# Antibody recognition of a bacterial biotin/lipoyl-binding protein

The target is a bacterial biotin/lipoyl-binding protein, or one domain of it: MPGFIRKVLVVNGQTVKKGDRLAVLEAMKMEHALTAPFDGIVKQVFFKEGDRVGQDEIIVKLEAEAKKTT

The starting antibody Fv, with each chain numbered sequentially: VH: EVKLLESGPGLVAPSESLSITCTISGFSHTKYVASWIRQPPGKGLEWLGVISFEGNTTFNSLFKSRLSITRDNSKSQVFLEMDSLQTDDTAMYYCAKNSVPPNFGYWGQGTSVTVSS VL: EIVMTQSPKFMSTSIGDRVNITCKATQNVLRLVTWYQQKPGQSPQALIFLAKRRITGVPARFTGSGSGTDFTLTINNVKSEDLADYFCLQDYSSEDTFGSGTKLEIK

The predicted pose of the binder on its target:
Amino acid sequence: MPGFIRKVLVVNGQTVKKGDRLAVLEAMKMEHALTAPFDGIVKQVFFKEGDRVGQDEIIVKLEAEAKKTT
Amino acid sequence: EVKLLESGPGLVAPSESLSITCTISGFSHTKYVASWIRQPPGKGLEWLGVISFEGNTTFNSLFKSRLSITRDNSKSQVFLEMDSLQTDDTAMYYCAKNSVPPNFGYWGQGTSVTVSS
Amino acid sequence: EIVMTQSPKFMSTSIGDRVNITCKATQNVLRLVTWYQQKPGQSPQALIFLAKRRITGVPARFTGSGSGTDFTLTINNVKSEDLADYFCLQDYSSEDTFGSGTKLEIK
């Protein structure tokens, strides 16, 4: 379903934890939260508030933490 | 206006080390991902690595043993260090900051590094 | 470790022509491909992100297509200002990879 970006809640380079909200989308007159599926770092936000997005659009690219202190 | 400026040594002797500073100005926050890219004369772009705001790094595996990328968020600076330079490391070295969109939305003008005796 | 094989390496064309530049990835990169233009003496500038989305301000004569492993940048109605090197980039993996580049010359 196509929709719109209502809010972008993260910036490039931001650390997030699993479950953190990344963006809010509006589709079919309903708001849907996009949440982080794992702990990581926001590598790239692709869209801004108000942008139209498609059903399978990639909105935010996350990267799992690449280095761990051992 | 976001600006990035690379500052490096210009000339490096073979087997020596390279240090380049990228100074980023023109915006009010420090949460960004910064990357280093180089371009040998007359050739294409080579991605060297990236550093997150928190300091996490990923390097091009071909250069990983010789690269270090660090940052000083209080000064809005990102640093590239490369060891054991040879003549084929001669290139224009760029820093870049991602934007929305895309990756590498802001590039510095580059700093030229020549490896020669 | 993803290699982007870009072709052609060189292209000589005339104003008004249509040009196709291709990139092939060694594995599926979804739509995580960005196209860059580098005019002589300048740093690269993004044209197309997510394989087919134009950056704001980029002329409509630039279009991108593809998904998975095969990607194309098309320049319709080439203009003299399109003299540049063109590069694709994948950012699907943790290591970003540029294509080898295409030099476009205008006769």

All structures and changes in binding described here are computed predictions, not experimental observations.

## The heavy-chain loops and their light-chain neighbours

The first variant combines heavy-chain Thr58 to Asn with heavy-chain Asn98 to Leu, and is predicted to weaken binding. Originally, Thr58 only grazes target Glu63, while Asn98, in CDR-H3, rests against target Asn12 and hydrogen-bonds to the backbone of target Lys43. A leucine side chain cannot make that bond, but the variant has no reliable modelled placement, so the cause is uncertain.

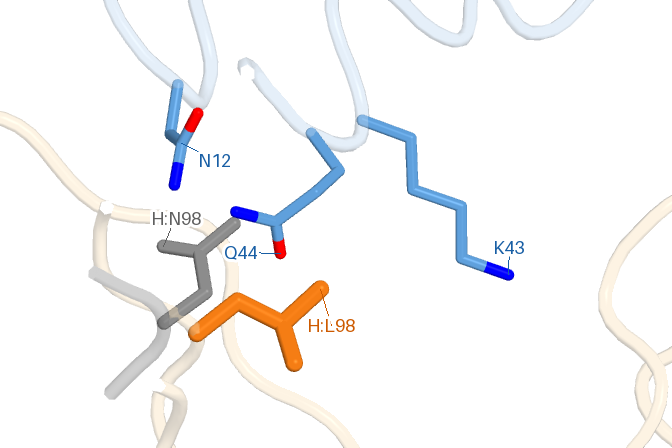
Heavy-chain Asn98 to Leu beside target Asn12, Lys43 and Gln44, with the old side chain gray, the new one orange and the target's residues blue. Dashes in these pictures mark polar contacts in a single prediction; the text goes by what most predictions agree on, which may be fewer bonds.

With heavy-chain Val33 to Ile and heavy-chain Asn98 to Tyr, predicted affinity decreases. Both original residues lie against target Asn12, and both replacements are larger, which may crowd the site. The new contacts cannot be established, and since Asn98 is never changed alone, its importance remains an inference.

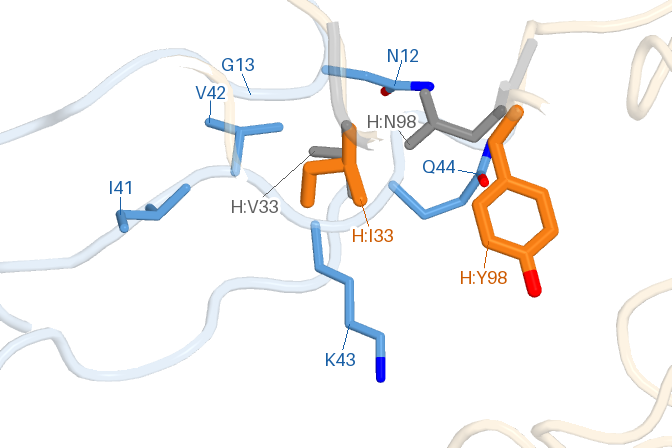
Heavy-chain Val33 to Ile and Asn98 to Tyr near target Asn12, Lys43 and Gln44.

Pairing heavy-chain Asn103 to Gln with light-chain Leu32 to Phe is predicted to impair binding. Asn103 meets target Gln44 through packing and a backbone hydrogen bond, and Leu32 sits against target Phe46 and Ile58. A rigid ring might fit that hydrophobic patch less easily, but the variant's position is too uncertain to tell.

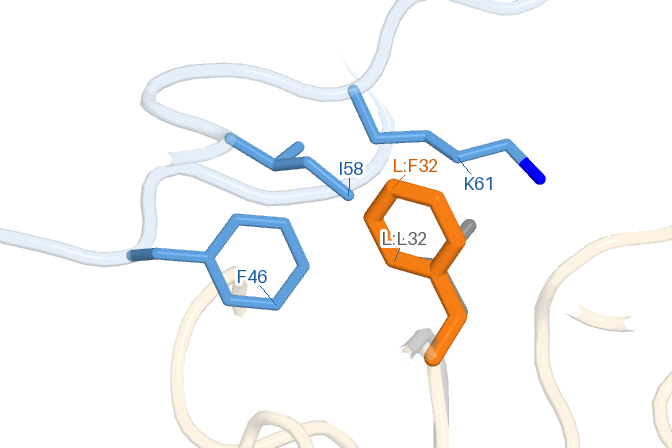
Light-chain Leu32 to Phe, overlaid on the earlier design's pose, with target Phe46, Ile58 and Lys61.

Heavy-chain Phe53 to Ser together with heavy-chain Pro102 to Gly leaves predicted affinity essentially unchanged. Serine packs against target Gly13 and hydrogen-bonds to its backbone, where phenylalanine made only glancing contact. Position 102 still just brushes target Gln44, and heavy-chain Pro101 gains contact with target Phe46. Added contacts evidently need not bring a net benefit.

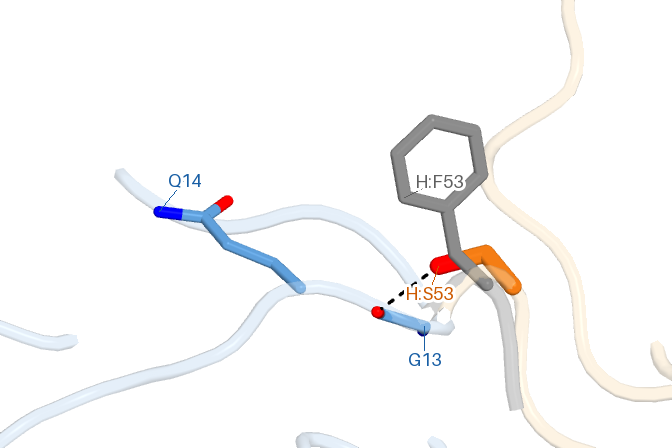
Heavy-chain Phe53 to Ser beside target Gly13 and Gln14.

Light-chain Leu50 to Ile, in CDR-L2, is predicted to weaken binding. Leucine lies against target Phe46, Phe47 and Ile58. Isoleucine is similarly hydrophobic but branches closer to the backbone, so shape probably matters here, although no dependable model of the complex confirms it. The starting design remains the best so far.

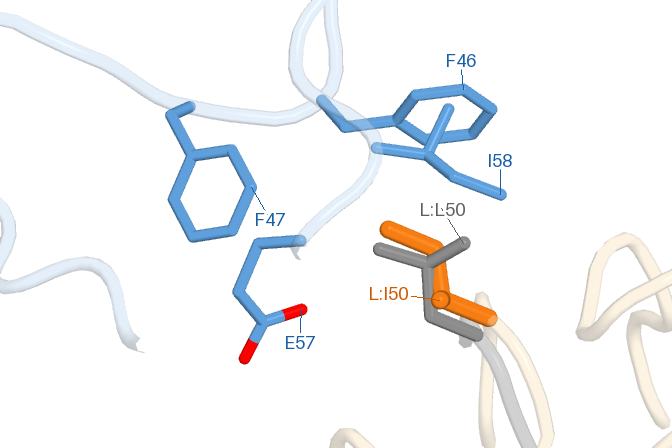
Light-chain Leu50 to Ile with target Phe46, Phe47 and Ile58.

## CDR-H2 and CDR-H3

Heavy-chain Asn56 to Tyr, combined with heavy-chain Asn103 to Gln, is predicted to strengthen binding greatly. Tyrosine keeps the contact with target Ile41 and extends to target Lys68, while Gln103 only skims target Lys43 and Gln44. Heavy-chain Val100 gains packing on target Phe46 and Lys48, and the backbone of heavy-chain Pro101 bonds to target Gln44. Light-chain Arg31 loses its salt bridge to target Glu57, and light-chain Asp91 its backbone bond to target Lys61.

Broader packing may outweigh those losses, but neither mutation can be credited alone. Gln103 also appeared alongside light-chain Phe32, so it is not harmful in every setting. Both mutations are carried forward.

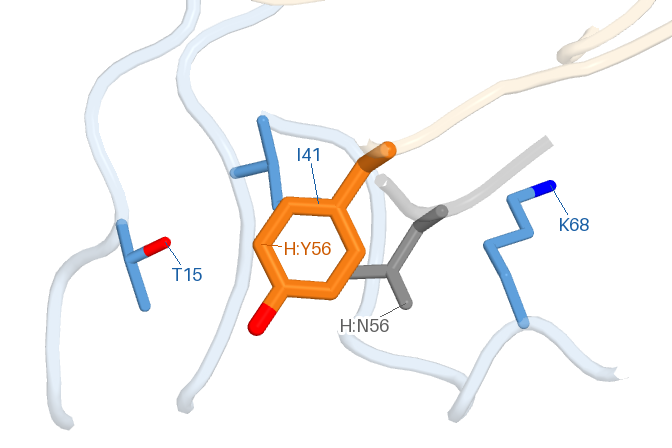
Heavy-chain Asn56 to Tyr with target Thr15, Ile41 and Lys68.

Predicted affinity decreases when heavy-chain Val100 is changed to Thr. Valine packs along target Val45, Phe46, Phe47 and Lys48. Threonine loses the Phe46 contact but forms hydrogen bonds with target Val45 and Lys48, and heavy-chain Thr57 gains one to the backbone of target Lys67. Because the two side chains are similar in shape, the likely lesson is that this largely hydrophobic site prefers a methyl group to a hydroxyl.

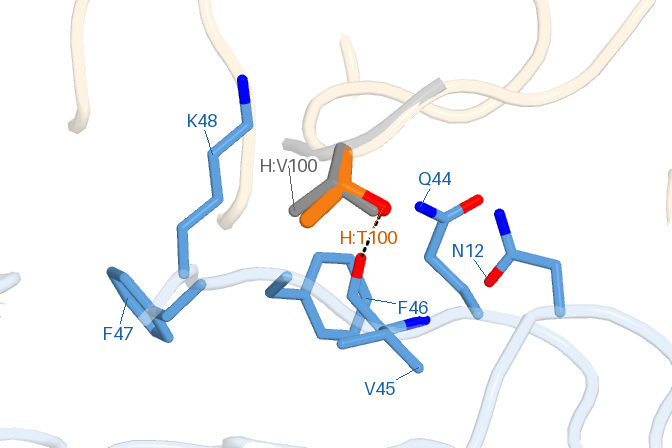
Heavy-chain Val100 to Thr beside target Val45, Phe46, Phe47 and Lys48.

Heavy-chain Ser52 to Tyr is predicted to improve binding. Serine scarcely reaches target Gly13, whereas tyrosine packs against target Ile41, Lys43 and Glu63. The ring appears to fill unused space, enough to offset the loss of heavy-chain Val100's contact with target Phe46 and light-chain Ser93's backbone bond to target Lys43. This variant becomes the best design so far.

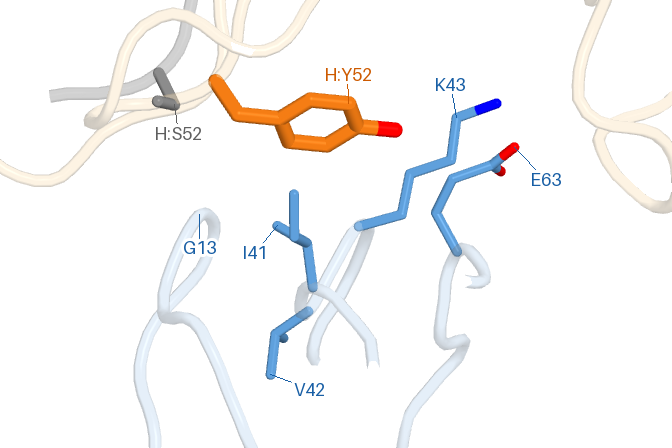
Heavy-chain Ser52 to Tyr with target Gly13, Ile41, Lys43 and Glu63.

Changing heavy-chain Tyr56 to Arg has little effect on predicted affinity. Tyrosine at this stage touches target Ile41 and Ala66; arginine retains Ile41 and hydrogen-bonds to the backbone of target Ala64. A long side chain may therefore serve as well as an aromatic one. Tyr56 stays.

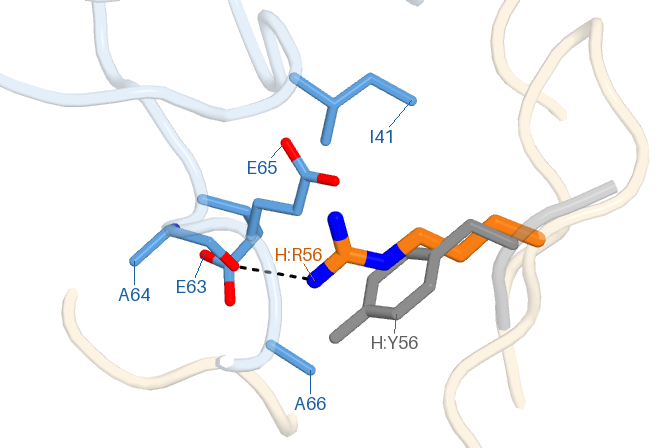
Heavy-chain Tyr56 to Arg near target Ile41, Ala64 and Ala66.

## CDR-L3

With light-chain Asp91 to Leu, predicted affinity increases. Aspartate packs against target Lys43 and forms a salt bridge with it. Leucine instead packs against target Gln44 and Phe46, bonding to Lys43 through its own backbone. Hydrophobic contact plausibly offers more here than a charge pair, particularly as light-chain Asp96 also pairs with that lysine.

The heavy chain adjusts too: Tyr52 trades target Lys43 for Gly13, Phe53 replaces Lys31 against target Val11, and Thr57 forms a backbone-to-backbone bond with target Lys67. Leu91 joins the best design so far.

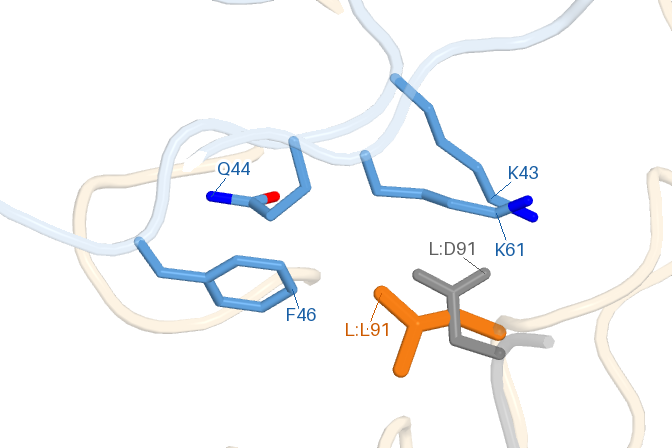
Light-chain Asp91 to Leu with target Lys43, Gln44 and Phe46.

Light-chain Tyr92 to Phe is predicted to leave binding much as it was, and is not kept. Both residues bond to target Lys61 through their backbone, so the hydroxyl seems dispensable. Heavy-chain Thr57 loses its backbone bond to target Lys67 at no apparent cost.

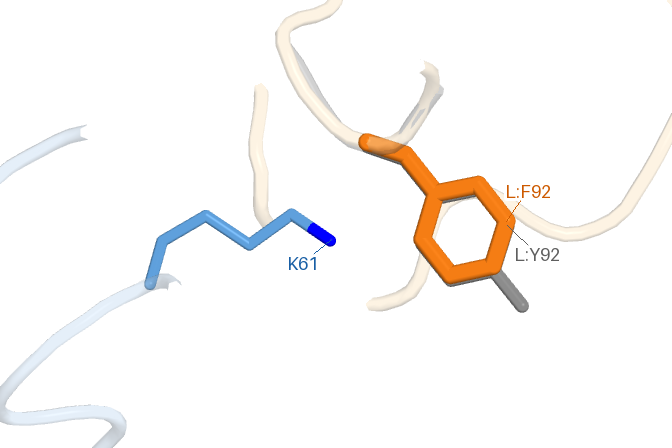
Light-chain Tyr92 to Phe beside target Lys61.

For light-chain Ser93 to Tyr, predicted affinity holds steady. The backbone bond to target Lys43, present again in the best design so far, survives, and the ring finds no new partner. Extra bulk presumably helps only where it reaches the target, and Ser93 remains.

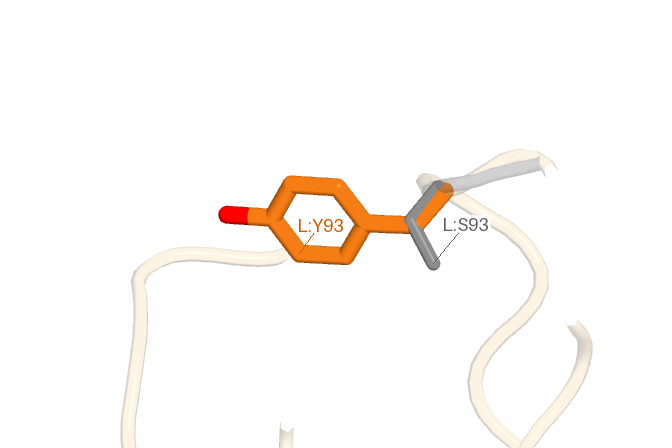
Light-chain Ser93 to Tyr, with no target residue close enough to be drawn.

## CDR-H3 and the light-chain face

Heavy-chain Ser99 to Gly is predicted to make no appreciable difference to binding. Glycine preserves serine's backbone hydrogen bonds to target Asn12 and Gln44, suggesting that the main chain does the work. Heavy-chain Phe53 and Thr57 lose their respective contacts with target Val11 and Lys67. Serine is retained.

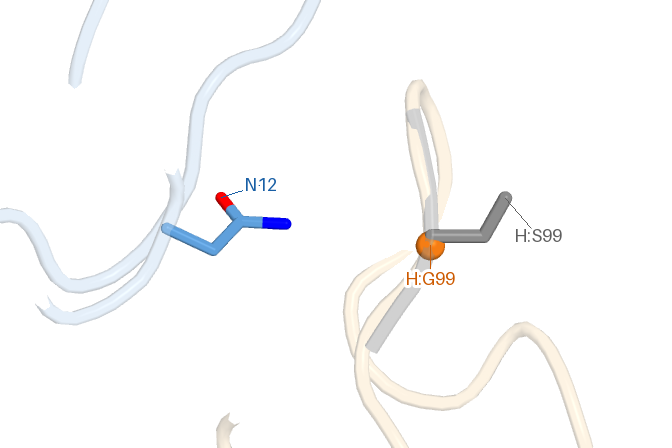
Heavy-chain Ser99 to Gly beside target Asn12.

Together, light-chain Arg53 to Asp and light-chain Asp96 to Glu are predicted to impair binding. Arginine packs on target Phe47, hydrogen-bonds to the backbone of target Arg52 and forms a salt bridge with target Glu57. Aspartate gives up all of this and puts a negative charge near that glutamate, while Glu96 keeps the salt bridge to target Lys43.

Light-chain Arg31 regains its pairing with target Glu57, but heavy-chain Tyr56 and Thr57 lose contacts with target Lys67, and light-chain Leu91 loses its bond to target Lys43. The charge reversal is the likelier cause, though it is not tested alone.

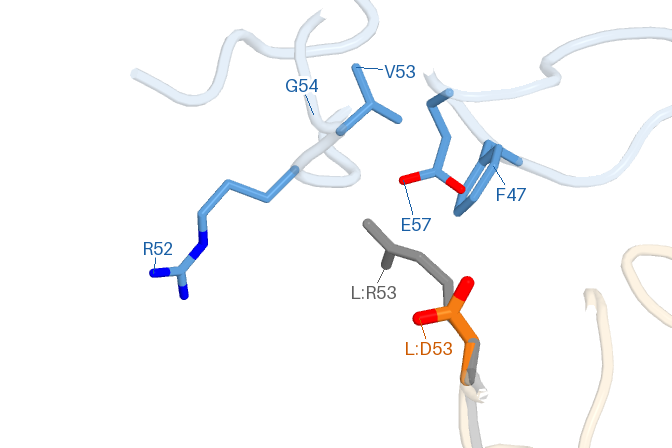
Light-chain Arg53 to Asp with target Phe47, Arg52 and Glu57.

Predicted affinity decreases sharply with heavy-chain Ser99 to Tyr and light-chain Phe49 to Lys. Tyr99 loses both backbone bonds and only brushes target Asn12. Lys49, a framework residue, exchanges packing on target Phe46 and Phe47 for a hydrogen bond to the Phe46 backbone. Heavy-chain Asn98, Phe53 and Thr57 also lose contacts, although heavy-chain Pro101 gains one with target Lys48. Bulk may displace CDR-H3, and a charge may suit the aromatic patch poorly; the two effects cannot be separated.

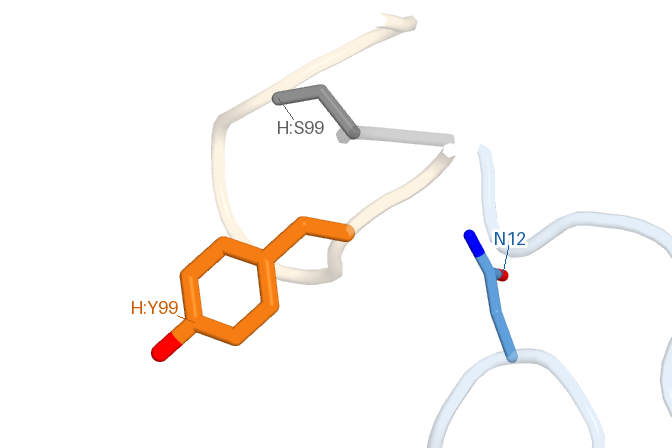
Heavy-chain Ser99 to Tyr beside target Asn12.

## The assembled interface

The best design overall carries heavy-chain Ser52 to Tyr, Asn56 to Tyr and Asn103 to Gln, plus light-chain Asp91 to Leu. It is predicted to bind far more strongly than the starting antibody, through a confidently modelled interface.

Its sequence is: VH: EVKLLESGPGLVAPSESLSITCTISGFSHTKYVASWIRQPPGKGLEWLGVIYFEGYTTFNSLFKSRLSITRDNSKSQVFLEMDSLQTDDTAMYYCAKNSVPPQFGYWGQGTSVTVSS VL: EIVMTQSPKFMSTSIGDRVNITCKATQNVLRLVTWYQQKPGQSPQALIFLAKRRITGVPARFTGSGSGTDFTLTINNVKSEDLADYFCLQLYSSEDTFGSGTKLEIK

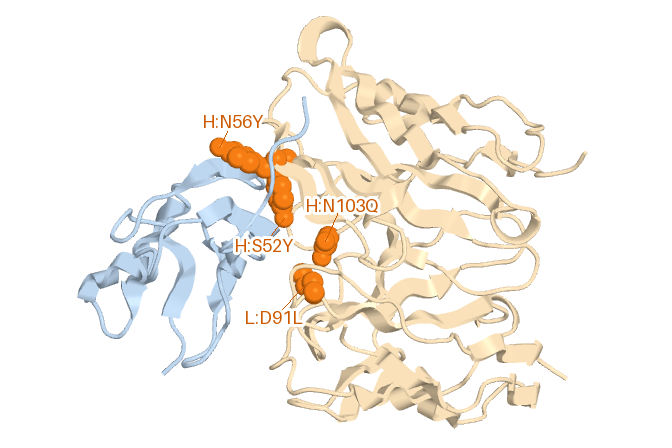
The final complex, with the target pale blue, the binder pale orange and side chains that differ from the start shown as orange spheres.

The predictions favor hydrophobic cover for target Phe46, Phe47 and Ile58, supplied by heavy-chain Val100 and light-chain Leu32, Phe49, Leu50 and Leu91. Around target Ile41, they favor large side chains: tyrosine at heavy-chain 52, and tyrosine or arginine at heavy-chain 56.

The polar contacts appear to suit asparagine at heavy-chain 98, reaching the target Lys43 backbone, and a small residue at heavy-chain 99, whose backbone meets target Asn12 and Gln44. Charges are complementary, with light-chain Arg53 facing target Glu57 and an acidic residue at light-chain 96 facing target Lys43. Light-chain 92 and 93 contribute through their backbones and tolerate the substitutions tried.

The clearest changes to avoid are isoleucine at light-chain 50 and threonine at heavy-chain 100. More tentatively, because the evidence comes from paired mutations, the predictions disfavor bulk at heavy-chain 98 and 99, positive charge against the target's two phenylalanines, and negative charge beside its Glu57.